Client: How does a small helical protein hold on to a site where oily side chains lie right beside charged ones? The target is an MmeI-like N-terminal domain-containing protein from Eikenella, possibly just one domain of it.

Its sequence is: MAINPTKLFDGLAKLVQSEDKANFIYGFLRLFDTPKATITKLQNQTPGTNVADMPLLGEIALSRKLYFKPADPWADIYDILQTLKQSPSADKNKIRFFIVTDFQNIAVYDTKADDYLECAYTDLA

The starting 65-residue minibinder is: QRANLSPEERRLLKAAILADIYLALSREGDEEENEEEEEEVERRFAAVLGGGFSPVYRRYRARRQ

The two are predicted to dock like this:
Amino acid sequence: MAINPTKLFDGLAKLVQSEDKANFIYGFLRLFDTPKATITKLQNQTPGTNVADMPLLGEIALSRKLYFKPADPWADIYDILQTLKQSPSADKNKIRFFIVTDFQNIAVYDTKADDYLECAYTDLA
Amino acid sequence: QRANLSPEERRLLKAAILADIYLALSREGDEEENEEEEEEVERRFAAVLGGGFSPVYRRYRARRQ
Repeated sequence: MAINPTKLFDGLAKLVQSEDKANFIYGFLRLFDTPKATITKLQNQTPGTNVADMPLLGEIALSRKLYFKPADPWADIYDILQTLKQSPSADKNKIRFFIVTDFQNIAVYDTKADDYLECAYTDLA
Repeated sequence: QRANLSPEERRLLKAAILADIYLALSREGDEEENEEEEEEVERRFAAVLGGGFSPVYRRYRARRQ
């Protein structure tokens, strides 16, 4: 079935406007068609699903896919992302995409393409 | 090092990165990569963001090879 990016971007726009920042990553994963069972396991902290170093601080990582790290407001998210790329969990789990946000700005890095995107959090859509 | 990109070039980069995240997150565990499917998804994301083919998009694709 072909992806409908218009629906995805409309949903993403609503997601980044939401005041519920703690649930941003779960909405993001669902909008991008991550299986619901995987998201439920992340929300329930089922062992073996979240491979992030600091899950209790809101970090979410899926092996061979992505590492999401929320940061304090006005943090240097570029520097945080560069440090995160070198973390033991990132290397061990072969993370491809890194996403760091203080919910003011958001930084995204694709290790395969060596491409970096940074924009205002609400401009992600 | 970050590149200096025009607003249009940044939209195409965003479309490409988000499309590739979609492909990574939506795939079943053992599903192999399909270059034709990836190009189509990336093209559709770019179209929604108002982009077409551009040198920045083409370079992004080339670096993945």

Consultant: It has to cover nonpolar surface without stranding a charge. Here the target's F9, F28, F32 and F97 share the site with its R96, D110 and D115. All the structures and changes in binding we discuss are computed, not measured.

Client: What happens with R2Y, D20N and R63E in the binder?

Consultant: Predicted affinity is essentially unchanged, so the starting design remains the running best. In the binder's first helix, N20 gives up a salt bridge to the target's R96 but also escapes the like charge of its D110, effects that may cancel. Y2, in the opening loop, loses a salt bridge to target E118, and position 63, in the third helix, had little contact to lose.

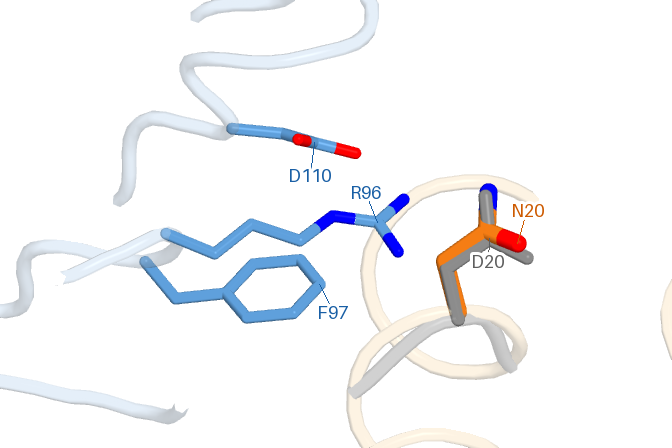
D20N beside target R96, F97 and D110, with the old side chain gray, the new one orange and target residues blue. These views use one predicted model apiece and draw its polar contacts as dashes; the discussion ignores those that don't recur across predictions.

Client: And I21N with R64E?

Consultant: This mutant is expected to be a much weaker binder, and no reliable binding arrangement emerges. The binder's I21, on the first helix, lay against target F28, F32 and F97, where a polar amide would probably find no partner. Binder R64 also touched target A113, so the blame cannot be assigned.

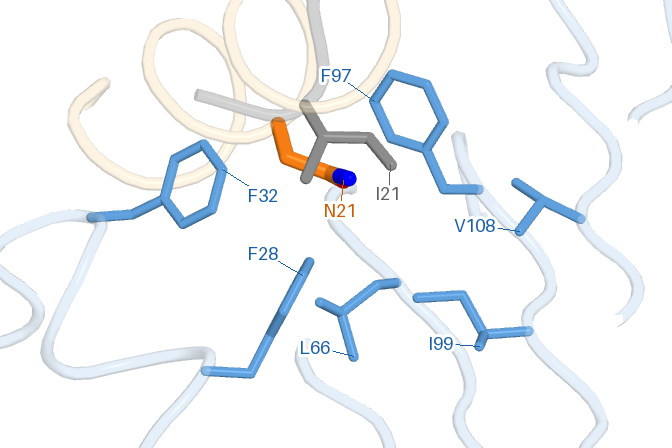
I21N with target F28, F32, L66, F97, I99 and V108.

Client: What about I21F, Y22W and R63F?

Consultant: The modelled interface deteriorates severely, leaving the binder's placement uncertain. Its Y22 had rested on target I3, F32 and D33, hydrogen bonding to the last. Enlarging both first-helix neighbors may overcrowd that surface, though no replacement is isolated.

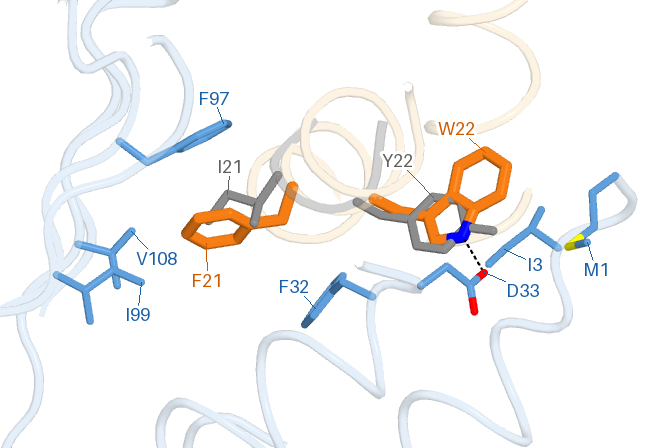
I21F and Y22W with target M1, I3, F32, D33 and F97.

Client: How does F45D fare alone?

Consultant: It is expected to reduce affinity drastically, and the complex can no longer be modelled with confidence. From the second helix, the binder's F45 covered target I3, P5, L8 and F9. Aspartate removes that broad ring and would probably have to shed water to sit on a nonpolar patch.

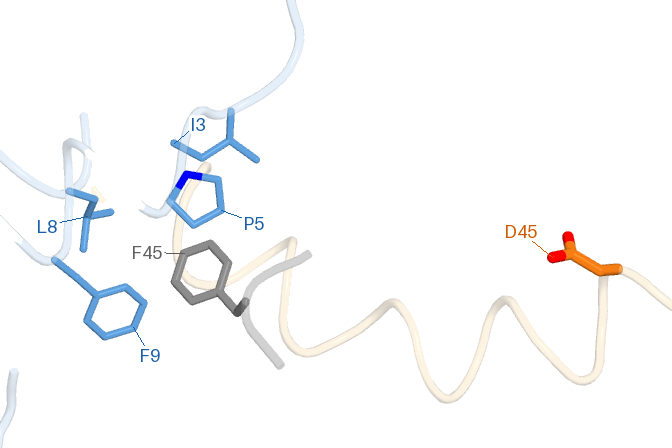
F45D, laid onto the earlier design's pose, with target I3, P5, L8 and F9.

Client: And I17E?

Consultant: It underperforms in silico. The binder's I17, on the first helix, lay against target D115, whereas glutamate puts a negative charge near both D110 and D115 of the target. Repulsion is the likely cause, and the binder's R2 and R10 also lose their bonds to target E118.

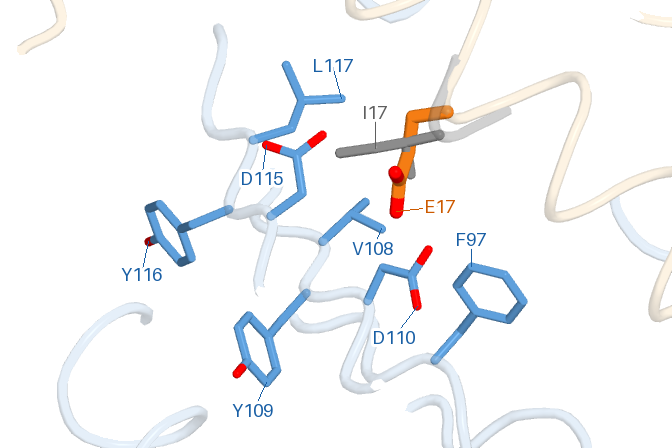
I17E with target F97, V108, D110, D115 and L117.

Client: What does D20E do?

Consultant: The modelled interface improves, making this mutant the running best. The binder's E20 keeps the salt bridge to target R96 but no longer sits close to target D110. The extra methylene apparently lets it keep the attraction without the repulsion. Binder D30 also gains a salt bridge to target R64, although the bonds to target E118 lapse.

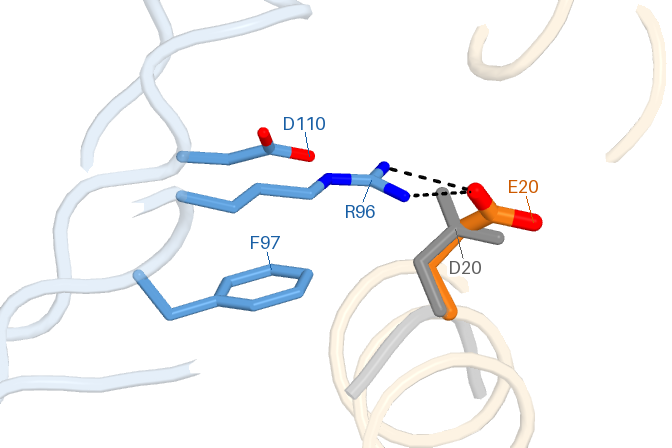
D20E with target R96, F97 and D110.

Client: With E20 in place, what about R2H, K14P and E20R?

Consultant: The mutant underperforms heavily in silico, and the binder shifts position. Its R20 pairs with target D110 and D115 but brings a positive charge near target R96. P14 loses the lysine's contacts with target D123 and L124, and proline probably distorts the first helix. H2 replaces a residue that only grazed the target.

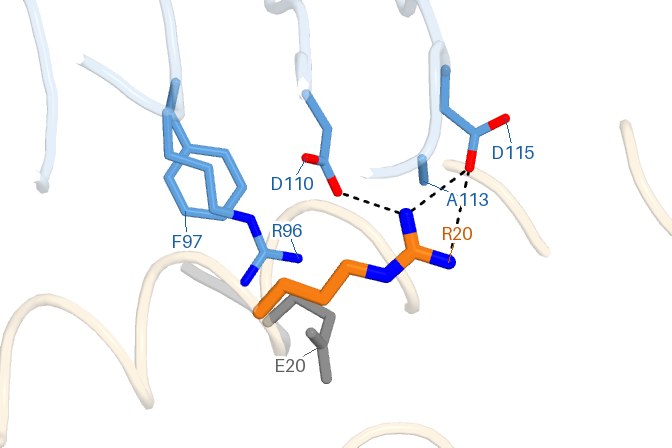
E20R with target R96, F97, D110, A113 and D115.

Client: Y22A and L49I?

Consultant: Together they are expected to reduce affinity sharply. The binder's A22 still touches target I3 and F32, but the ring and the hydrogen bond to target D33 are gone. On the second helix, I49 meets target F9 just as leucine did, which makes the missing tyrosine the likelier cause.

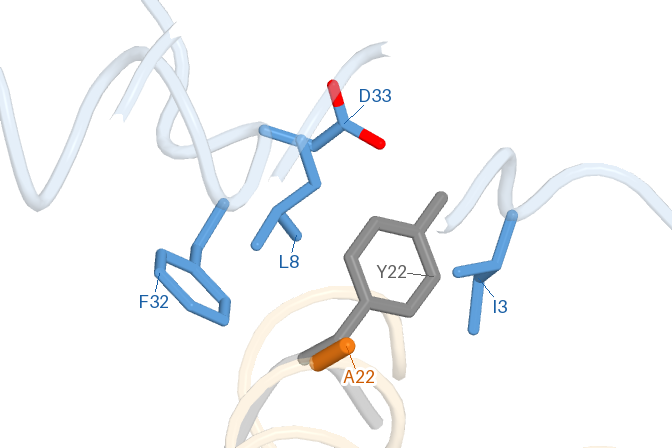
Y22A with target I3, L8, F32 and D33.

Client: How do L18Y, S26Y and R63M turn out?

Consultant: A far weaker binder is expected. On the first helix, L18 touched only target F32, while Y18 also reaches F9, L12, L117 and L124 and hydrogen bonds to the L124 backbone. Binder Y26 lies against target D33, as serine did. M63 forfeits the salt bridge to target D115 and the hydrogen bond to the target's A113 backbone that arginine makes in the running best, a plausible cost.

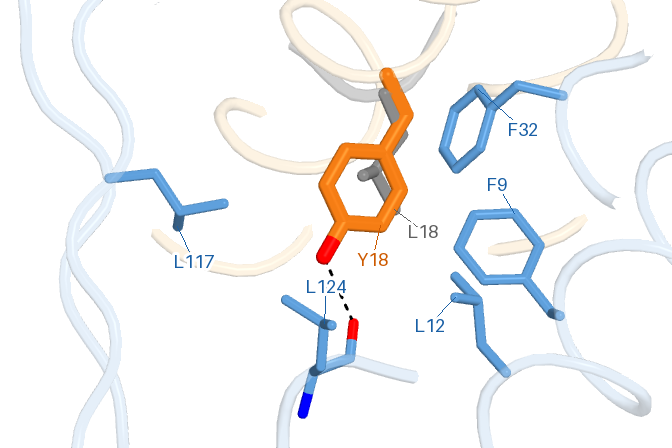
L18Y with target F9, L12, F32, L117 and L124.

Client: And D30Q with E40D?

Consultant: The modelled interface is about as good as before, and the running best stays. The binder's loop residue 30 trades its salt bridge to target R64 for simple contact, so that pairing seems dispensable. Its E40, on the second helix, only brushed target A2, and D40 has no lasting contact.

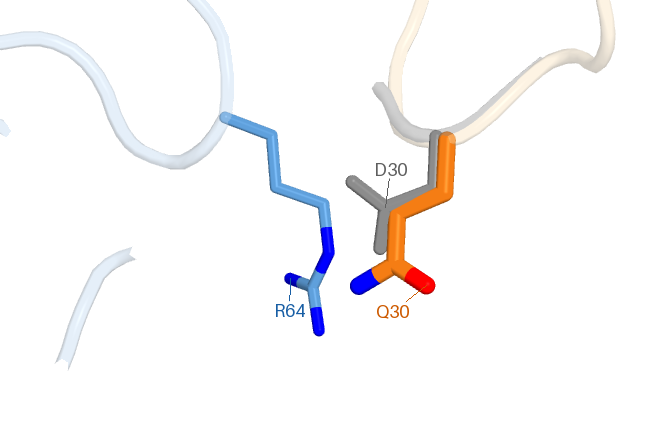
D30Q with target R64.

Client: What about L18Y with R63K?

Consultant: This mutant outperforms in silico and becomes the running best. The binder's Y18 again spreads over target F9, L12, F32, L117 and L124 and bonds to the L124 backbone, while K63 preserves the salt bridge to target D115. A ring with a polar tip plausibly suits this oily hollow with exposed backbone, though neither replacement is tested alone. The earlier Y18 mutant therefore probably suffered from S26Y, R63M or both.

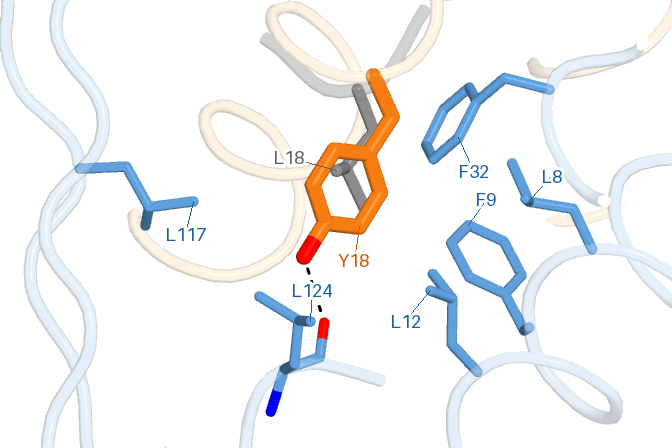
L18Y with target L8, F9, L12, F32, L117 and L124.

Client: Building on that, E20D, Y22L and R64Y?

Consultant: The modelled interface deteriorates greatly. The binder's D20 brings back the like charge near target D110. L22 keeps target F32 and D33 but loses I3 and the hydrogen bond tyrosine now makes to the target's M1 backbone. Y64 lets go of target K112. All three may contribute.

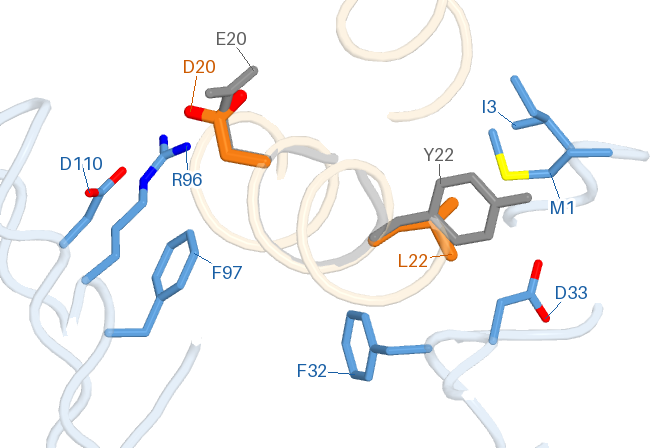
Y22L and E20D with target M1, I3, F32, D33, R96, F97 and D110.

Client: E20Y, E28D and Y60K?

Consultant: Expect a much weaker binder. Its Y20 rests on target F97 but cannot form the salt bridge to R96, and loop residue 28 loses touch with target P35. On the third helix, Y60 had hydrogen bonded to target D110 and lain across A113 and D115. Lysine makes no lasting contact there, so an opposite charge alone does not appear to secure a partner.

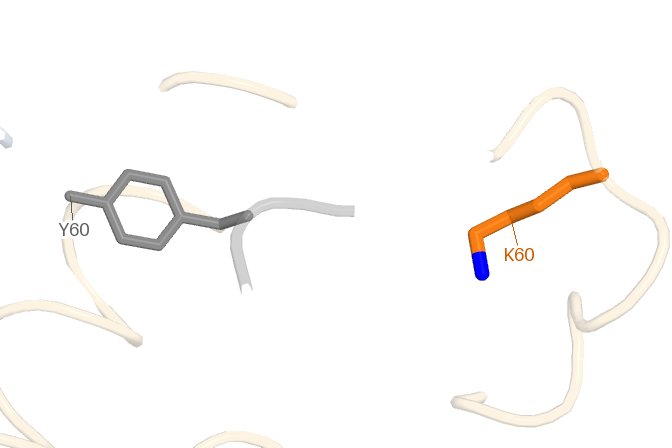
Y60K, with the old binder laid onto the new pose and no target residue near enough to draw.

Client: What does I21L do by itself?

Consultant: It underperforms by a wide margin in silico. The binder's L21 keeps target F32 and F97 but loses F28, while the backbone of its L25 gains a hydrogen bond to target T34. The different branching may alter the fit, but these small changes hardly explain so large a drop.

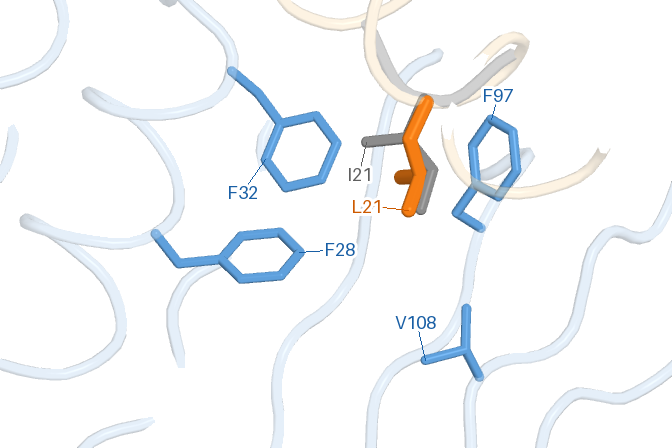
I21L with target F28, F32, F97 and V108.

Client: And Q1S, A3R and A24S?

Consultant: They are expected to enhance affinity, and all three enter the running best. In the opening loop, R3 makes a salt bridge to target D115 where alanine had no contact, and the binder's R2 now engages target Y78, Y116 and E118. S1 only skims the surface. At the end of the first helix, S24 exchanges contact with target F97 for a hydrogen bond from its own backbone to target K65. Better charge pairing may help, but the credit is shared.

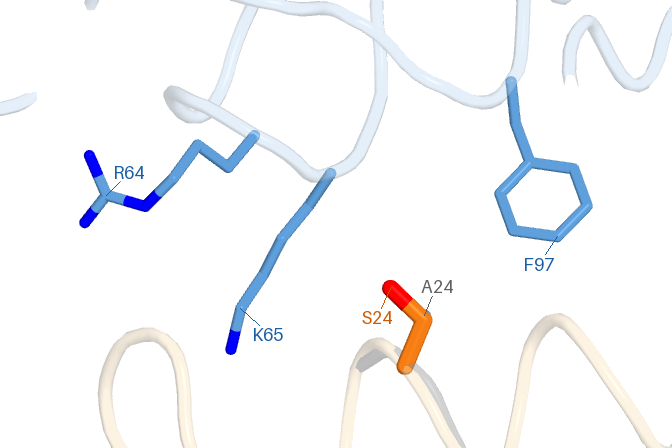
A24S with target R64, K65 and F97.

Client: What about Y22P, F45A and Y60W?

Consultant: The modelled interface deteriorates drastically, with no trustworthy placement left. Each binder helix has an aromatic contact altered. Proline removes the ring over target I3 and F32 and may kink the helix, alanine cannot cover target P5, L8 and F9, and tryptophan lacks the hydroxyl that suited target D110.

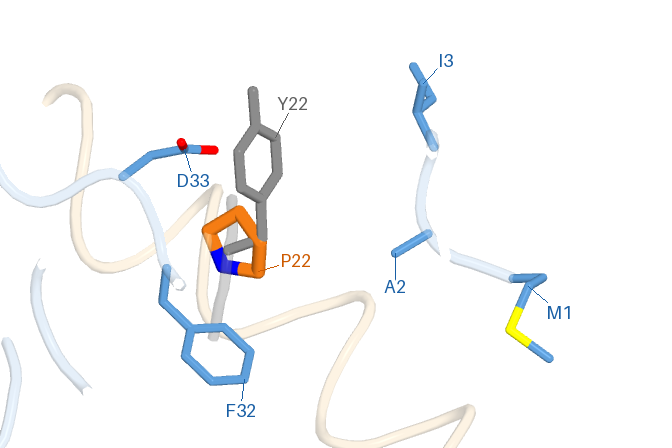
Y22P with target M1, A2, I3, F32 and D33.

Client: I21L with E39R and G51P?

Consultant: Expected affinity hardly moves, and the running best is retained. The binder's L21 again loses target F28, while positions 39, in the second helix, and 51, in a loop, have no steady contact before or after. Leucine is thus tolerated in this setting, for reasons the contacts do not reveal.

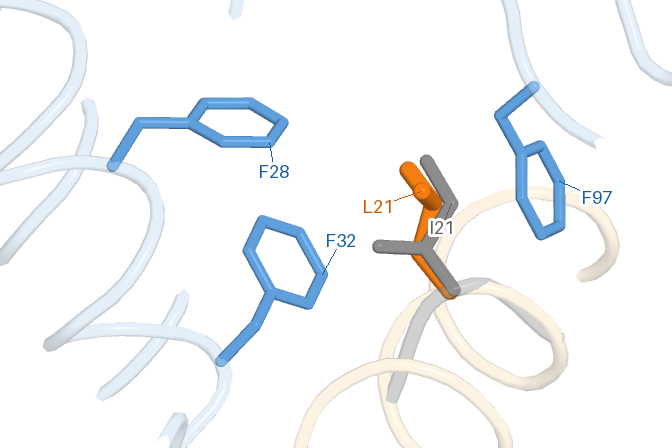
I21L with target F28, F32 and F97.

Client: V48S and K63M?

Consultant: This pair is expected to reduce affinity greatly. On the second helix, S48 still meets target P5 and F9 and adds hydrogen bonds to T6, though serine offers less nonpolar surface than valine. M63 loses target A113 and the salt bridge to D115, and the binder's R3 and Y60 lose their bonds to target D115 and D110. Both M63 mutants fare badly, which suggests the positive charge matters.

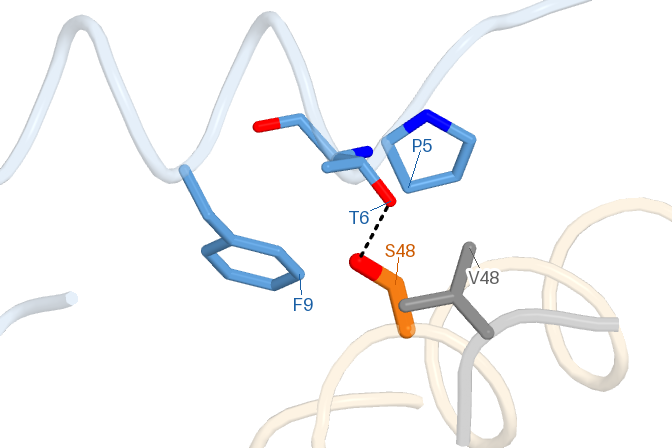
V48S with target P5, T6 and F9.

Client: And I21L, R27S and R64A?

Consultant: The mutant performs on a par with the running best in silico and is not kept. The binder's L21 once more misses target F28. Loop residue 27 bonds to target K65 through its backbone, which serine can do equally well. A64 touches target K112 and A113 without arginine's like charge near target R96, possibly offsetting a cost from leucine.

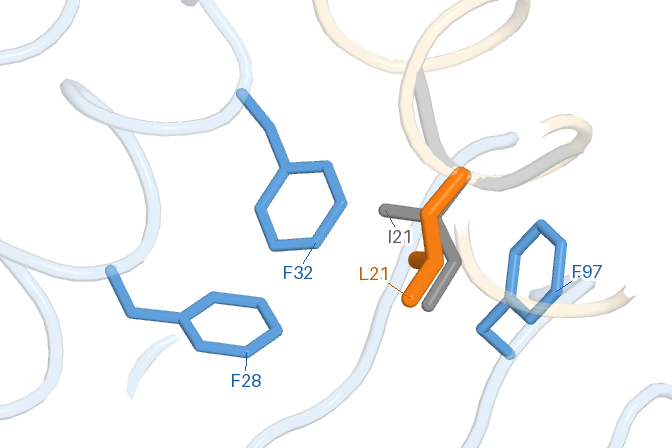
I21L with target F28, F32 and F97.

Client: Which design comes out best overall?

Consultant: The one carrying Q1S, A3R, L18Y, D20E, A24S and R63K. It is expected to be a far stronger binder than the start, and its interface is predicted with confidence.

Its sequence is: SRRNLSPEERRLLKAAIYAEIYLSLSREGDEEENEEEEEEVERRFAAVLGGGFSPVYRRYRAKRQ

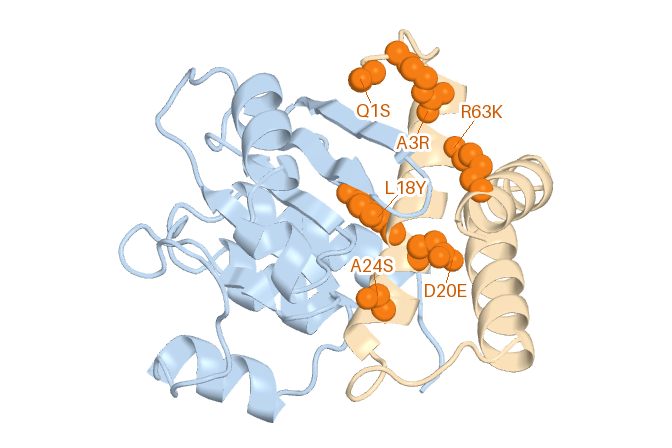
The final complex, with the target pale blue, the binder pale orange and side chains that differ from the start as orange spheres.

Client: So what does this target want from a binder?

Consultant: The predictions favor a nonpolar center with well-placed charges around it. The binder's F45 covers target I3, P5, L8 and F9, and its I21 meets target F28, F32 and F97, with leucine tolerated there only in some settings. Tyrosines at binder positions 18, 22 and 60 combine packing with hydrogen bonds. At the edge, the predictions favor glutamate at 20 for target R96, and positive side chains at 3 and 63 for target D115, though those two never change alone.

They disfavor acid at binder positions 17 and 45. Mutants with several replacements also argue against asparagine or phenylalanine at 21, a smaller residue at 22, proline within the first helix and methionine at 63. Binder positions 27, 30, 39, 40 and 51 appear to leave more freedom.